Designing a nanobody against a DUF4160 domain-containing protein

This site on a DUF4160 domain-containing protein poses a mixed chemical problem. Its helices display valines, a tryptophan and a tyrosine among charged glutamates, while nearby loops offer polar side chains and backbone groups. A binder has to cover the greasy surface without stripping polar atoms of water and leaving them unpaired.

Target sequence: MPKIFEYLGIVIFFYSNEHEPIHVHAKKGEFQSKAEFGIRNGEITEIKIKNISGASPLKGKELKNFEIFLEKYAEKIVEKWVNYFVYHKDVEFEKITKKLK

Starting nanobody (VHH): EVQLVESGGGLVQTGGSLRLSCTASGSIFNFLAMGWYRQVPGTQYELVAGILFRTKIKYEDSVKGRFTISRDNAKNTLYLQMNSLKPEDTGMYYCAGLQDGATSLSWGQGTQVTVSS

In silico complex, binder last:
């Protein structure tokens, strides 16, 4: 599944979409978490970070960085998801080198 | 179990216009993405026009400037206004949508568009 972003060494990528909400995985080193996007009335209304069974979750600074990234890039992530899984279009990988606030 | 029902297809001459409609049995507010696909015989389905987040519109290059996608929330209906039709626009047109939280499209049964020279 494609990588879609990298932010401060955290790689964001799509994983299998079977039987799950719209989601992405985030990985840094051996640590991995996922984010699920709640959609209501065609809008993002909720983002939940979840553990992945059998993986150590992002924590501390890495978790905070991921949370900030999700806050700023939620619509772009979902747009890439729809483009890839629904419209069957290629998606670009984007490396975000500036620290988000 | 949302049903999508298309209408408005038919036979039209080159340069003519058609307006396709797609009415949902449930609320179209419950769709993250909606769009129109077409299939020309012997080809794969292609996206013609789509709406994401209720407002972000995309068109295939071959129809841009000629086709207009829109939603009427009060009527629970997605439209495709097709102007300046060409024979290559001939095909079966399908309404499709991604319900909030779904991972696959819901599809209508299709409506035939035939453009004669």
């Amino acid at each position: 599944m494609p990588k879609i972003f990298e932010y401060l060494g955290i790689v964001i990528f799509f994983y299998s979409n079977e039987h799950e909400p719209i989601h992405v995985h985030a990985k840094k080193g051996e640590f991995q978490s996922k984010a699920e996007f709640g959609i209501r009335n065609g809008e993002i209304t909720e983002i939940k970070i979840k553990n992945i069974s059998g993986a150590s979750p992002l924590k501390g600074k890495e978790l905070k960085n991921f949370e900030i990234f999700l806050e700023k890039y939620a619509e772009k992530i979902v747009e890439k998801w729809v483009n890839y899984f629904v419209y069957h279009k290629d998606v670009e990988f984007e490396k975000i080198t500036k620290k988000l606030k | 179990e949302v049903q999508l029902v298309e209408s408005g297809g038919g036979l039209v001459q080159t340069g003519g216009s058609l307006r396709l409609s797609c009415t949902a049995s449930g609320s179209i507010f419950n769709f993250l993405a909606m769009g129109w696909y077409r299939q020309v015989p012997g080809t794969q389905y292609e996206l013609v026009a789509g709406i994401l987040f209720r407002t972000k519109i995309k068109y295939e290059d071959s129809v841009k400037g000629r086709f207009t996608i829109s939603r009427d929330n009060a009527k629970n209906t997605l439209y495709l206004q097709m102007n300046s039709l060409k024979p290559e626009d001939t095909g079966m047109y399908y309404c499709a949508g991604l319900q909030d939280g779904a991972t696959s499209l819901s599809w209508g049964q299709g409506t035939q568009v035939t453009v004669s020279s």

Every structure and binding outcome here is computed, with no experimental measurement behind it. Numbering runs sequentially along each chain and follows no antibody scheme. Each variant is built on and compared with the reference, the best design so far, and its substitutions carry forward only if it ranks better. All substitutions are in the nanobody, whose binding loops are CDR1, CDR2 and CDR3.

Q: Leu98 in CDR3 rests against target Val86. What does Leu98Phe do?

A: The variant ranks about level with the reference. The ring keeps Val86 and reaches target Ile22 and Trp81, so there appears to be room for it, but the wider contact brings no predicted gain.

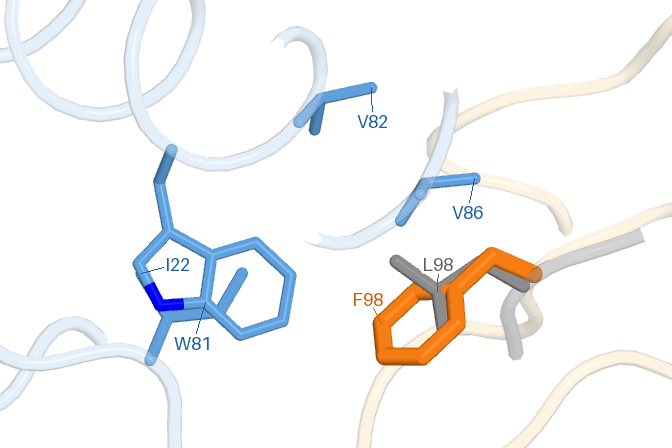
Leu98Phe, with the old side chain in gray, the new one in orange, and target Ile22, Trp81, Val82 and Val86 in blue. The close-ups each come from a single predicted structure, whose polar contacts are dashed; a bond that most other predictions lack is treated as absent in the text.

Q: Leu52 in CDR2 contacts target Glu79 and Val82. How does Leu52Ile fare?

A: It ranks better and becomes the reference. Ile52 keeps both partners and adds target Tyr87, which also gains a hydrogen bond with the backbone of binder Met34. Branching closer to the backbone probably fits this surface better, even though binder Leu98 eases off target Val86.

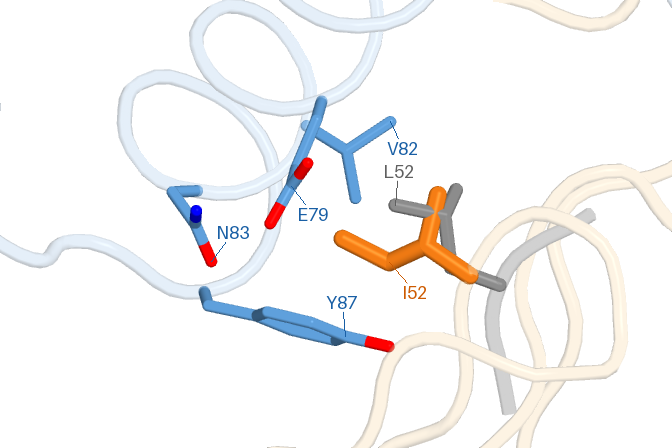
Leu52Ile beside target Glu79, Val82, Asn83 and Tyr87.

Q: Ala33 in CDR1 just grazes target Val82 and Tyr87. What follows from Ala33Ser?

A: Predicted binding is weaker. Serine also brushes target Val86, but the bond from binder Met34 to Tyr87 disappears. A hydroxyl may be costly in these largely nonpolar surroundings.

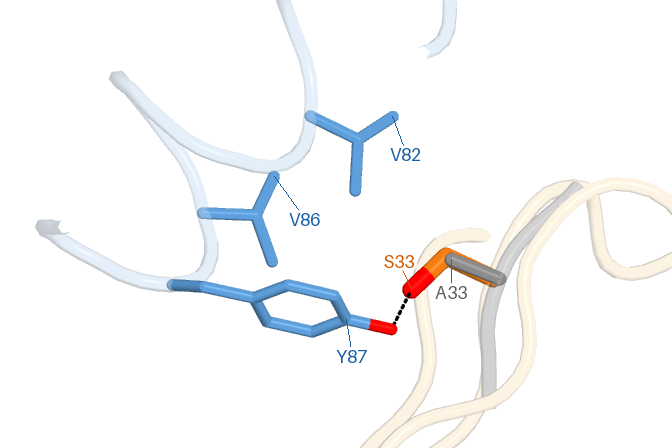
Ala33Ser beside target Val82, Val86 and Tyr87.

Q: Phe29 in CDR1 bonds backbone to backbone with target Gly42, and Gly50 in CDR2 lightly touches target Tyr87. Where does Phe29Tyr + Gly50Ala rank?

A: It scores below the reference. Tyr29 keeps the backbone bond and Ala50 presses on Tyr87, but binder Met34 loses its bond to that tyrosine and Ile52 loses target Glu79. The added methyl may displace Tyr87, though neither substitution is tested alone.

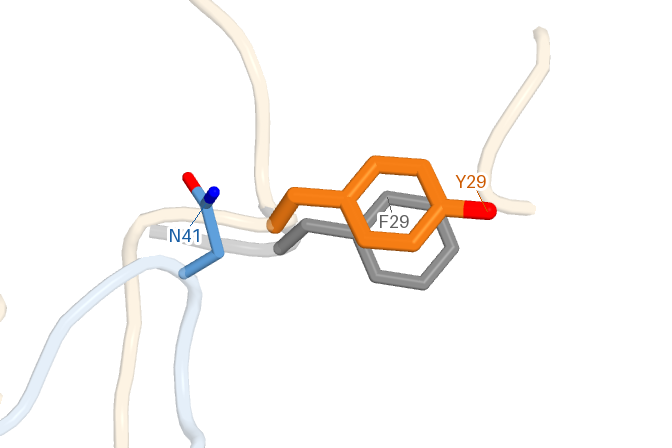
Phe29Tyr near target Asn41.

Q: Lys56 in CDR2 makes only glancing contact with target Glu79 in the reference. What is the effect of Lys56Ile?

A: Predicted binding is essentially unchanged. Ile56 lies against Glu79, while binder Glu60 loses a salt bridge to target Lys89. The positive charge at 56 seems dispensable.

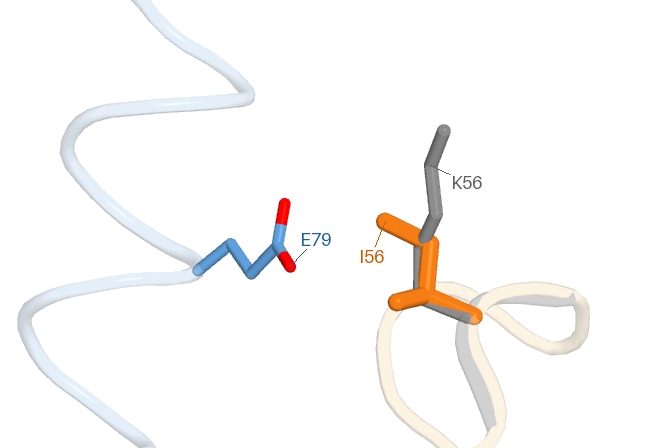
Lys56Ile next to target Glu79.

Q: Leu32 in CDR1 sits on target Ile39, Val78 and Val82. Asp100 in CDR3 contacts target Ile39, Arg40 and Asn41 and hydrogen-bonds to the backbone of Asn41 and Gly42. What happens with Leu32Phe + Asp100Leu?

A: The variant ranks far worse, and its position on the target cannot be modelled reliably. Phenylalanine may overfill the space at 32, and a leucine side chain cannot make aspartate's hydrogen bonds. Either or both could be responsible.

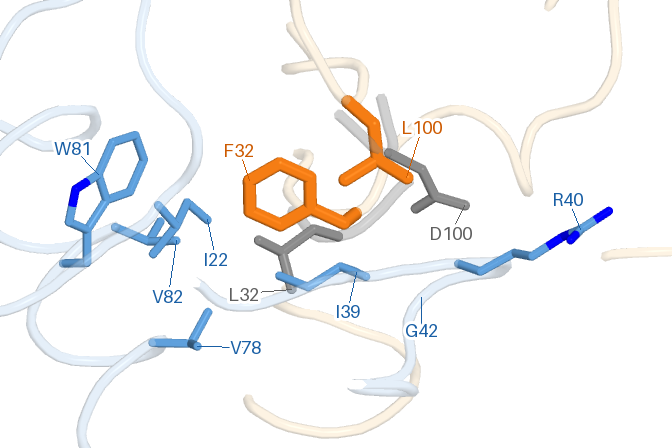
Leu32Phe + Asp100Leu among target Ile22, Ile39, Arg40, Gly42, Val78, Trp81 and Val82.

Q: In CDR1, Asn30 skims target Asn41 and Gly42, and Phe31 skims Gly42. How does Asn30Ser + Phe31Leu compare?

A: It scores about the same. Ser30 settles against Asn41 while Leu31 stays peripheral, suggesting that neither original side chain contributes much.

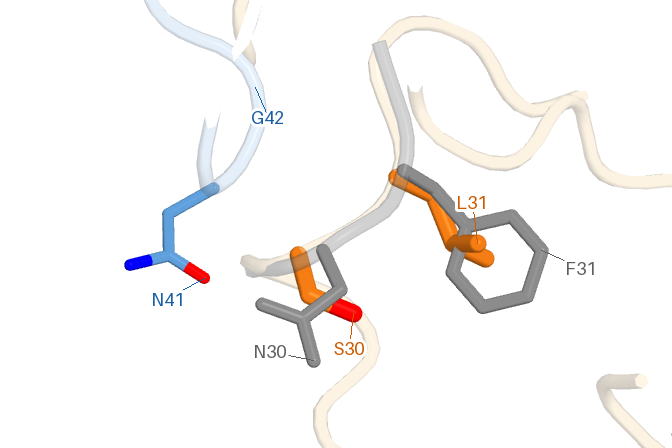
Asn30Ser + Phe31Leu near target Asn41 and Gly42.

Q: Ile51 in CDR2 hydrogen-bonds through its backbone to target Tyr87. What does Ile51Tyr bring?

A: The ranking hardly moves. Some contacts shift elsewhere, but the bond persists, which probably explains the tolerance: a backbone interaction can survive a very different side chain.

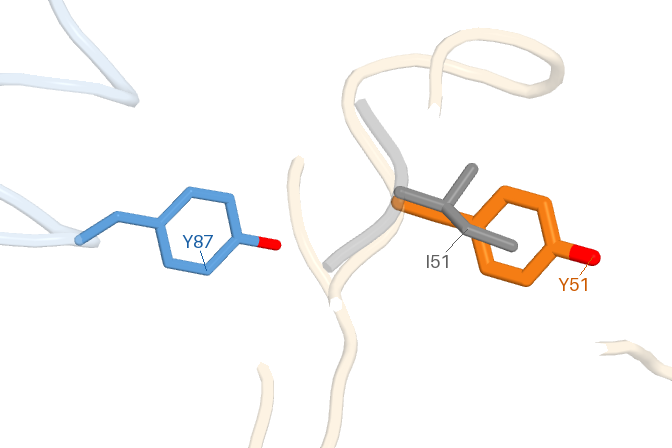
Ile51Tyr with target Tyr87.

Q: Lys58 in CDR2 lies against target Lys89. What comes of Lys58Thr?

A: This variant is predicted to bind better and is the new reference. Thr58 rests on target Tyr87, although the bridge from binder Glu60 to Lys89 is lost. Separating like charges and adding contact with the tyrosine are both plausible reasons.

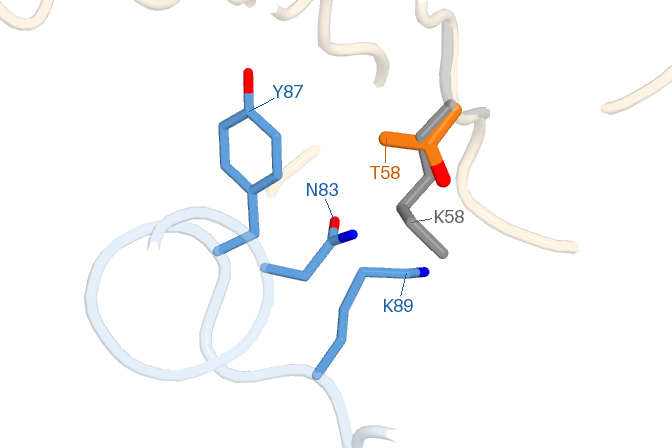
Lys58Thr beside target Asn83, Tyr87 and Lys89.

Q: Binder Phe29 has its backbone bond to target Gly42, Thr58 contacts target Tyr87, and Leu98 now only brushes target Trp81, Val82 and Val86. How does Phe29Thr + Thr58Phe + Leu98Ile perform?

A: It ranks worse. Thr29 retains the bond and Ile98 meets Trp81 and Val86, but Phe58 finds no lasting partner. Losing the threonine's contact is a reasonable suspect, although the combination prevents a firm assignment.

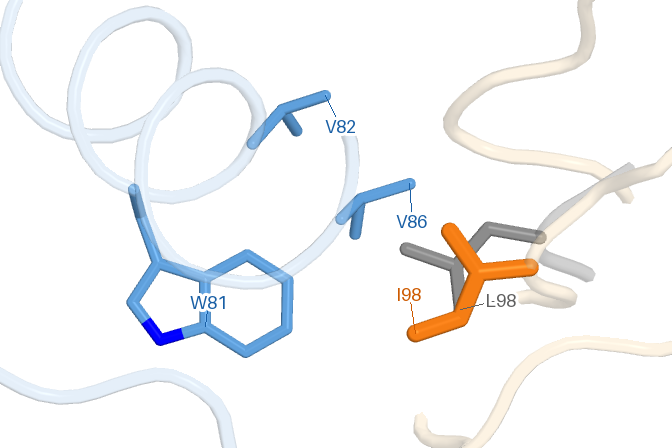
Leu98Ile with target Trp81, Val82 and Val86.

Q: In CDR2, Ile52 touches target Glu79, Val82 and Tyr87, and Phe53 touches target Ile44, Glu75 and Val78. What is predicted for Ile52Ser + Phe53Tyr?

A: Predicted binding weakens. Tyr53 keeps the ring's partners and adds target Gly42 and Glu43, but Ser52 scarcely reaches Val82 and Tyr87. Lost hydrophobic bulk at 52 probably outweighs the additions, though the tyrosine may have its own cost.

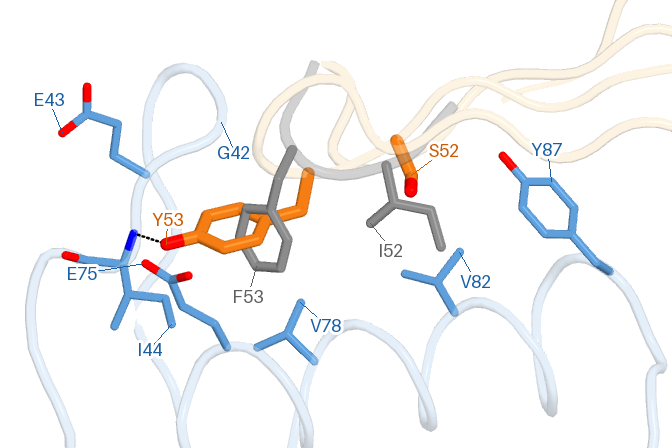
Ile52Ser + Phe53Tyr among target Gly42, Glu43, Ile44, Glu75, Val78, Val82 and Tyr87.

Q: With Thr58 in place, binder Ala33 still grazes target Val82 and Tyr87. How does Ala33Ser do here?

A: It scores below the reference. Serine again adds faint contact with target Val86, but this time the binder's Met34 bond is not lost. Poor accommodation of the hydroxyl is therefore the likelier common explanation.

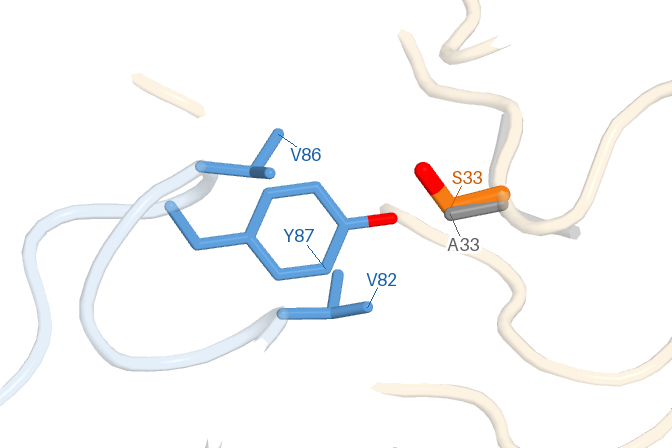
Ala33Ser with target Val82, Val86 and Tyr87.

Q: Binder Phe53 covers target Ile44, Glu75 and Val78, Leu98 skims target Trp81, Val82 and Val86, and Asp100 holds the target stretch from Ile39 to Gly42. What about Phe53Ile + Leu98Met + Asp100Ile?

A: The variant is predicted to bind worse. Ile53 contacts Gly42 and Val78, Met98 meets Val86, and Ile100 keeps only Ile39, without the hydrogen bonds. Binder Leu32 also shifts from target Ile39 and Val78 toward Ile22 and Trp81. Losing the ring, the carboxylate or both probably unsettles this region.

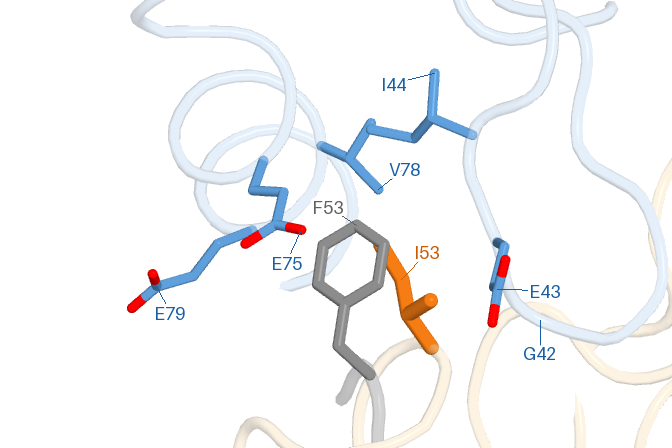
Phe53Ile among target Gly42, Glu43, Ile44, Glu75, Val78 and Glu79.

Q: Binder Lys56 now rests against target Glu79. Where does Lys56Ile land in this setting?

A: It is roughly even with the reference. Isoleucine keeps the Glu79 contact, so either side chain appears adequate.

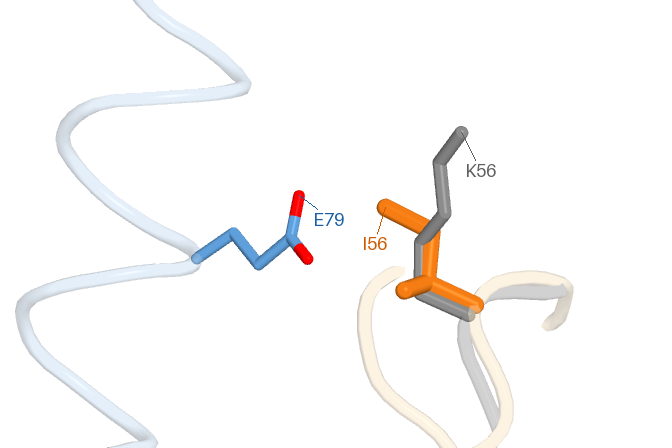
Lys56Ile beside target Glu79.

Q: Gln99 in CDR3 has no consistent contact with the target. What does Gln99Pro do?

A: The ranking stays about the same. Proline also stays clear of the target, and the loop apparently accepts its restricted backbone.

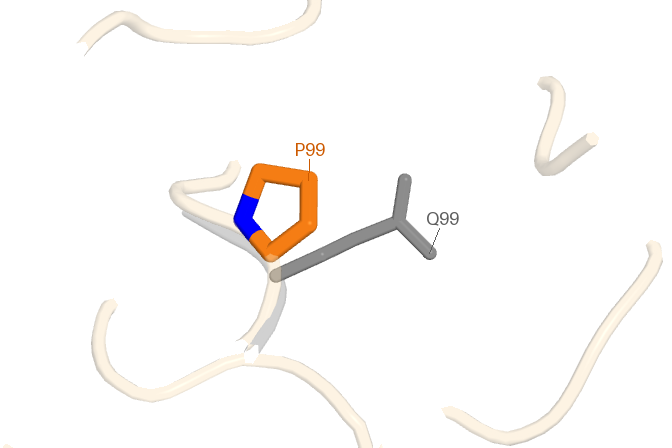
Gln99Pro, with no target residue near enough to draw.

Q: Neither Ala102 nor Ser104 in CDR3 steadily touches the target. How does Ala102Lys + Ser104Arg fare?

A: It scores above the reference and replaces it. Lys102 forms a salt bridge with target Glu20, while Arg104 has no regular partner. Between them, binder Thr103 gains a hydrogen bond to the backbone of target Asn17 and contact with Trp81. Charge pairing may help seat the loop, but the substitutions are not tested separately.

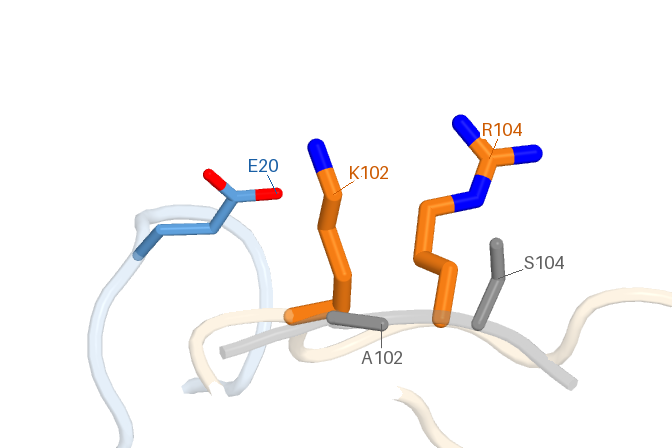
Ala102Lys + Ser104Arg with target Glu20.

Q: In this reference, binder Ala33 remains in light contact with target Val82 and Tyr87. What is the result of Ala33Ser?

A: It ranks far worse. Serine touches the same residues, and binder Thr103 loses its bond to target Asn17. An awkward hydroxyl remains plausible, but the contacts do not explain the size of the drop.

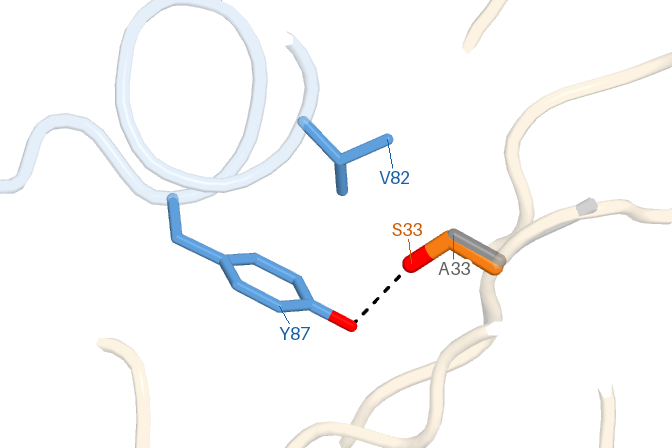
Ala33Ser near target Val82 and Tyr87.

Q: In CDR3, Lys102 pairs with target Glu20 and Leu105 leans on target Val86. How does Lys102Arg + Leu105Tyr compare?

A: Predicted binding is far weaker. Both the salt bridge and the Val86 contact remain, so the contacts leave this unexplained. One or both larger side chains may fit poorly.

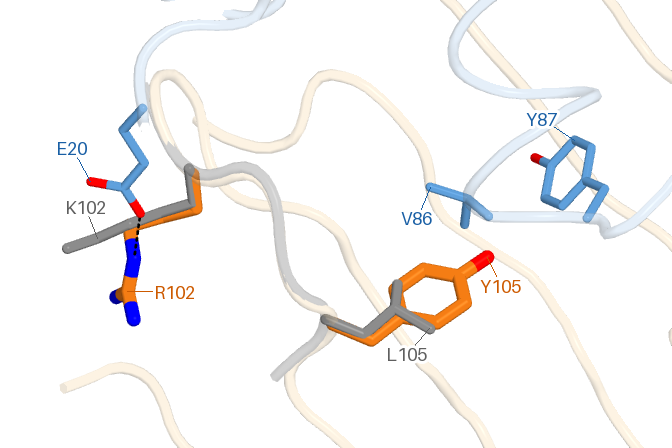
Lys102Arg + Leu105Tyr with target Glu20, Val86 and Tyr87.

Q: Arg54 in CDR2 bonds to the backbone of target Asn41 and forms a salt bridge with Glu43. Binder Lys56 grazes target Glu79, and Leu105 contacts target Val86. What follows from Arg54Gly + Lys56Ile + Leu105Gln?

A: The variant ranks better and becomes the reference. Gly54 gives up the arginine's contacts, Ile56 lies on Glu79, Gln105 keeps Val86, and binder Ala33 settles against target Val82. Glycine may let CDR2 sit more comfortably. Lys56Ile alone is neutral in earlier references, which points toward the other substitutions or the combination.

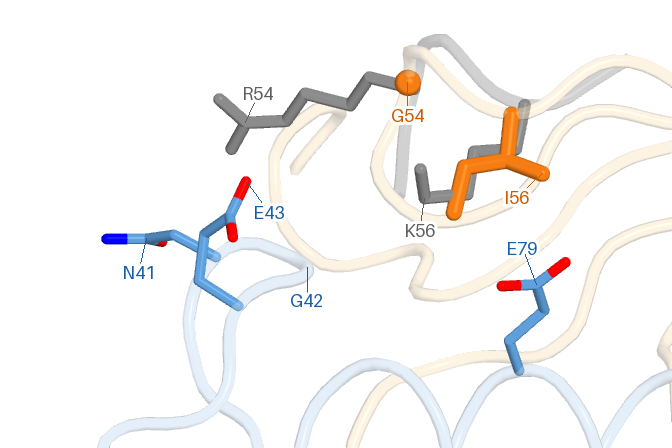
Arg54Gly + Lys56Ile near target Asn41, Gly42, Glu43 and Glu79.

The best design overall carries Leu52Ile + Arg54Gly + Lys56Ile + Lys58Thr + Ala102Lys + Ser104Arg + Leu105Gln. It ranks far better than the start, and its interface is predicted with confidence.

Final sequence: EVQLVESGGGLVQTGGSLRLSCTASGSIFNFLAMGWYRQVPGTQYELVAGIIFGTIITYEDSVKGRFTISRDNAKNTLYLQMNSLKPEDTGMYYCAGLQDGKTRQSWGQGTQVTVSS

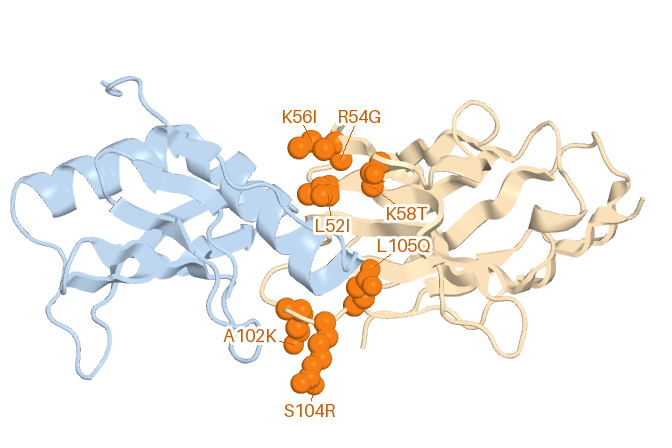
The final complex, with the target in pale blue, the binder in pale orange and side chains that differ from the start as orange spheres.

The predictions favor closely fitted nonpolar side chains over target Ile39, Ile44, Val78 and Val82, supplied by binder Leu32, Ala33, Ile52 and Phe53. They also favor surrounding target Tyr87 with binder Leu47, Ile52 and a compact Thr58, alongside backbone hydrogen bonds from Met34 and Ile51. In the final model, Thr58 also hydrogen-bonds to target Lys89. The evidence is clearest for alanine at 33, isoleucine at 52 and threonine at 58, where single substitutions isolate the effect.

At the target's loops, the favored designs use hydrogen bonds: binder Asp100 to Asn41 and Gly42, the Phe29 backbone to Gly42, and Thr103 to Asn17. Binder Lys102 and Arg104 are favored as a pair, although the salt bridge to target Glu20 is not among the final model's contacts. Binder positions 30, 31, 51, 56, 98 and 99 each tolerate some change.

The predictions argue against serine at 33 and, less certainly because the evidence comes from combinations, against a small polar residue at 52, a nonpolar one at 100, and extra bulk at 32, 50, 58, 102 or 105. Fit appears to matter more here than simply adding contact.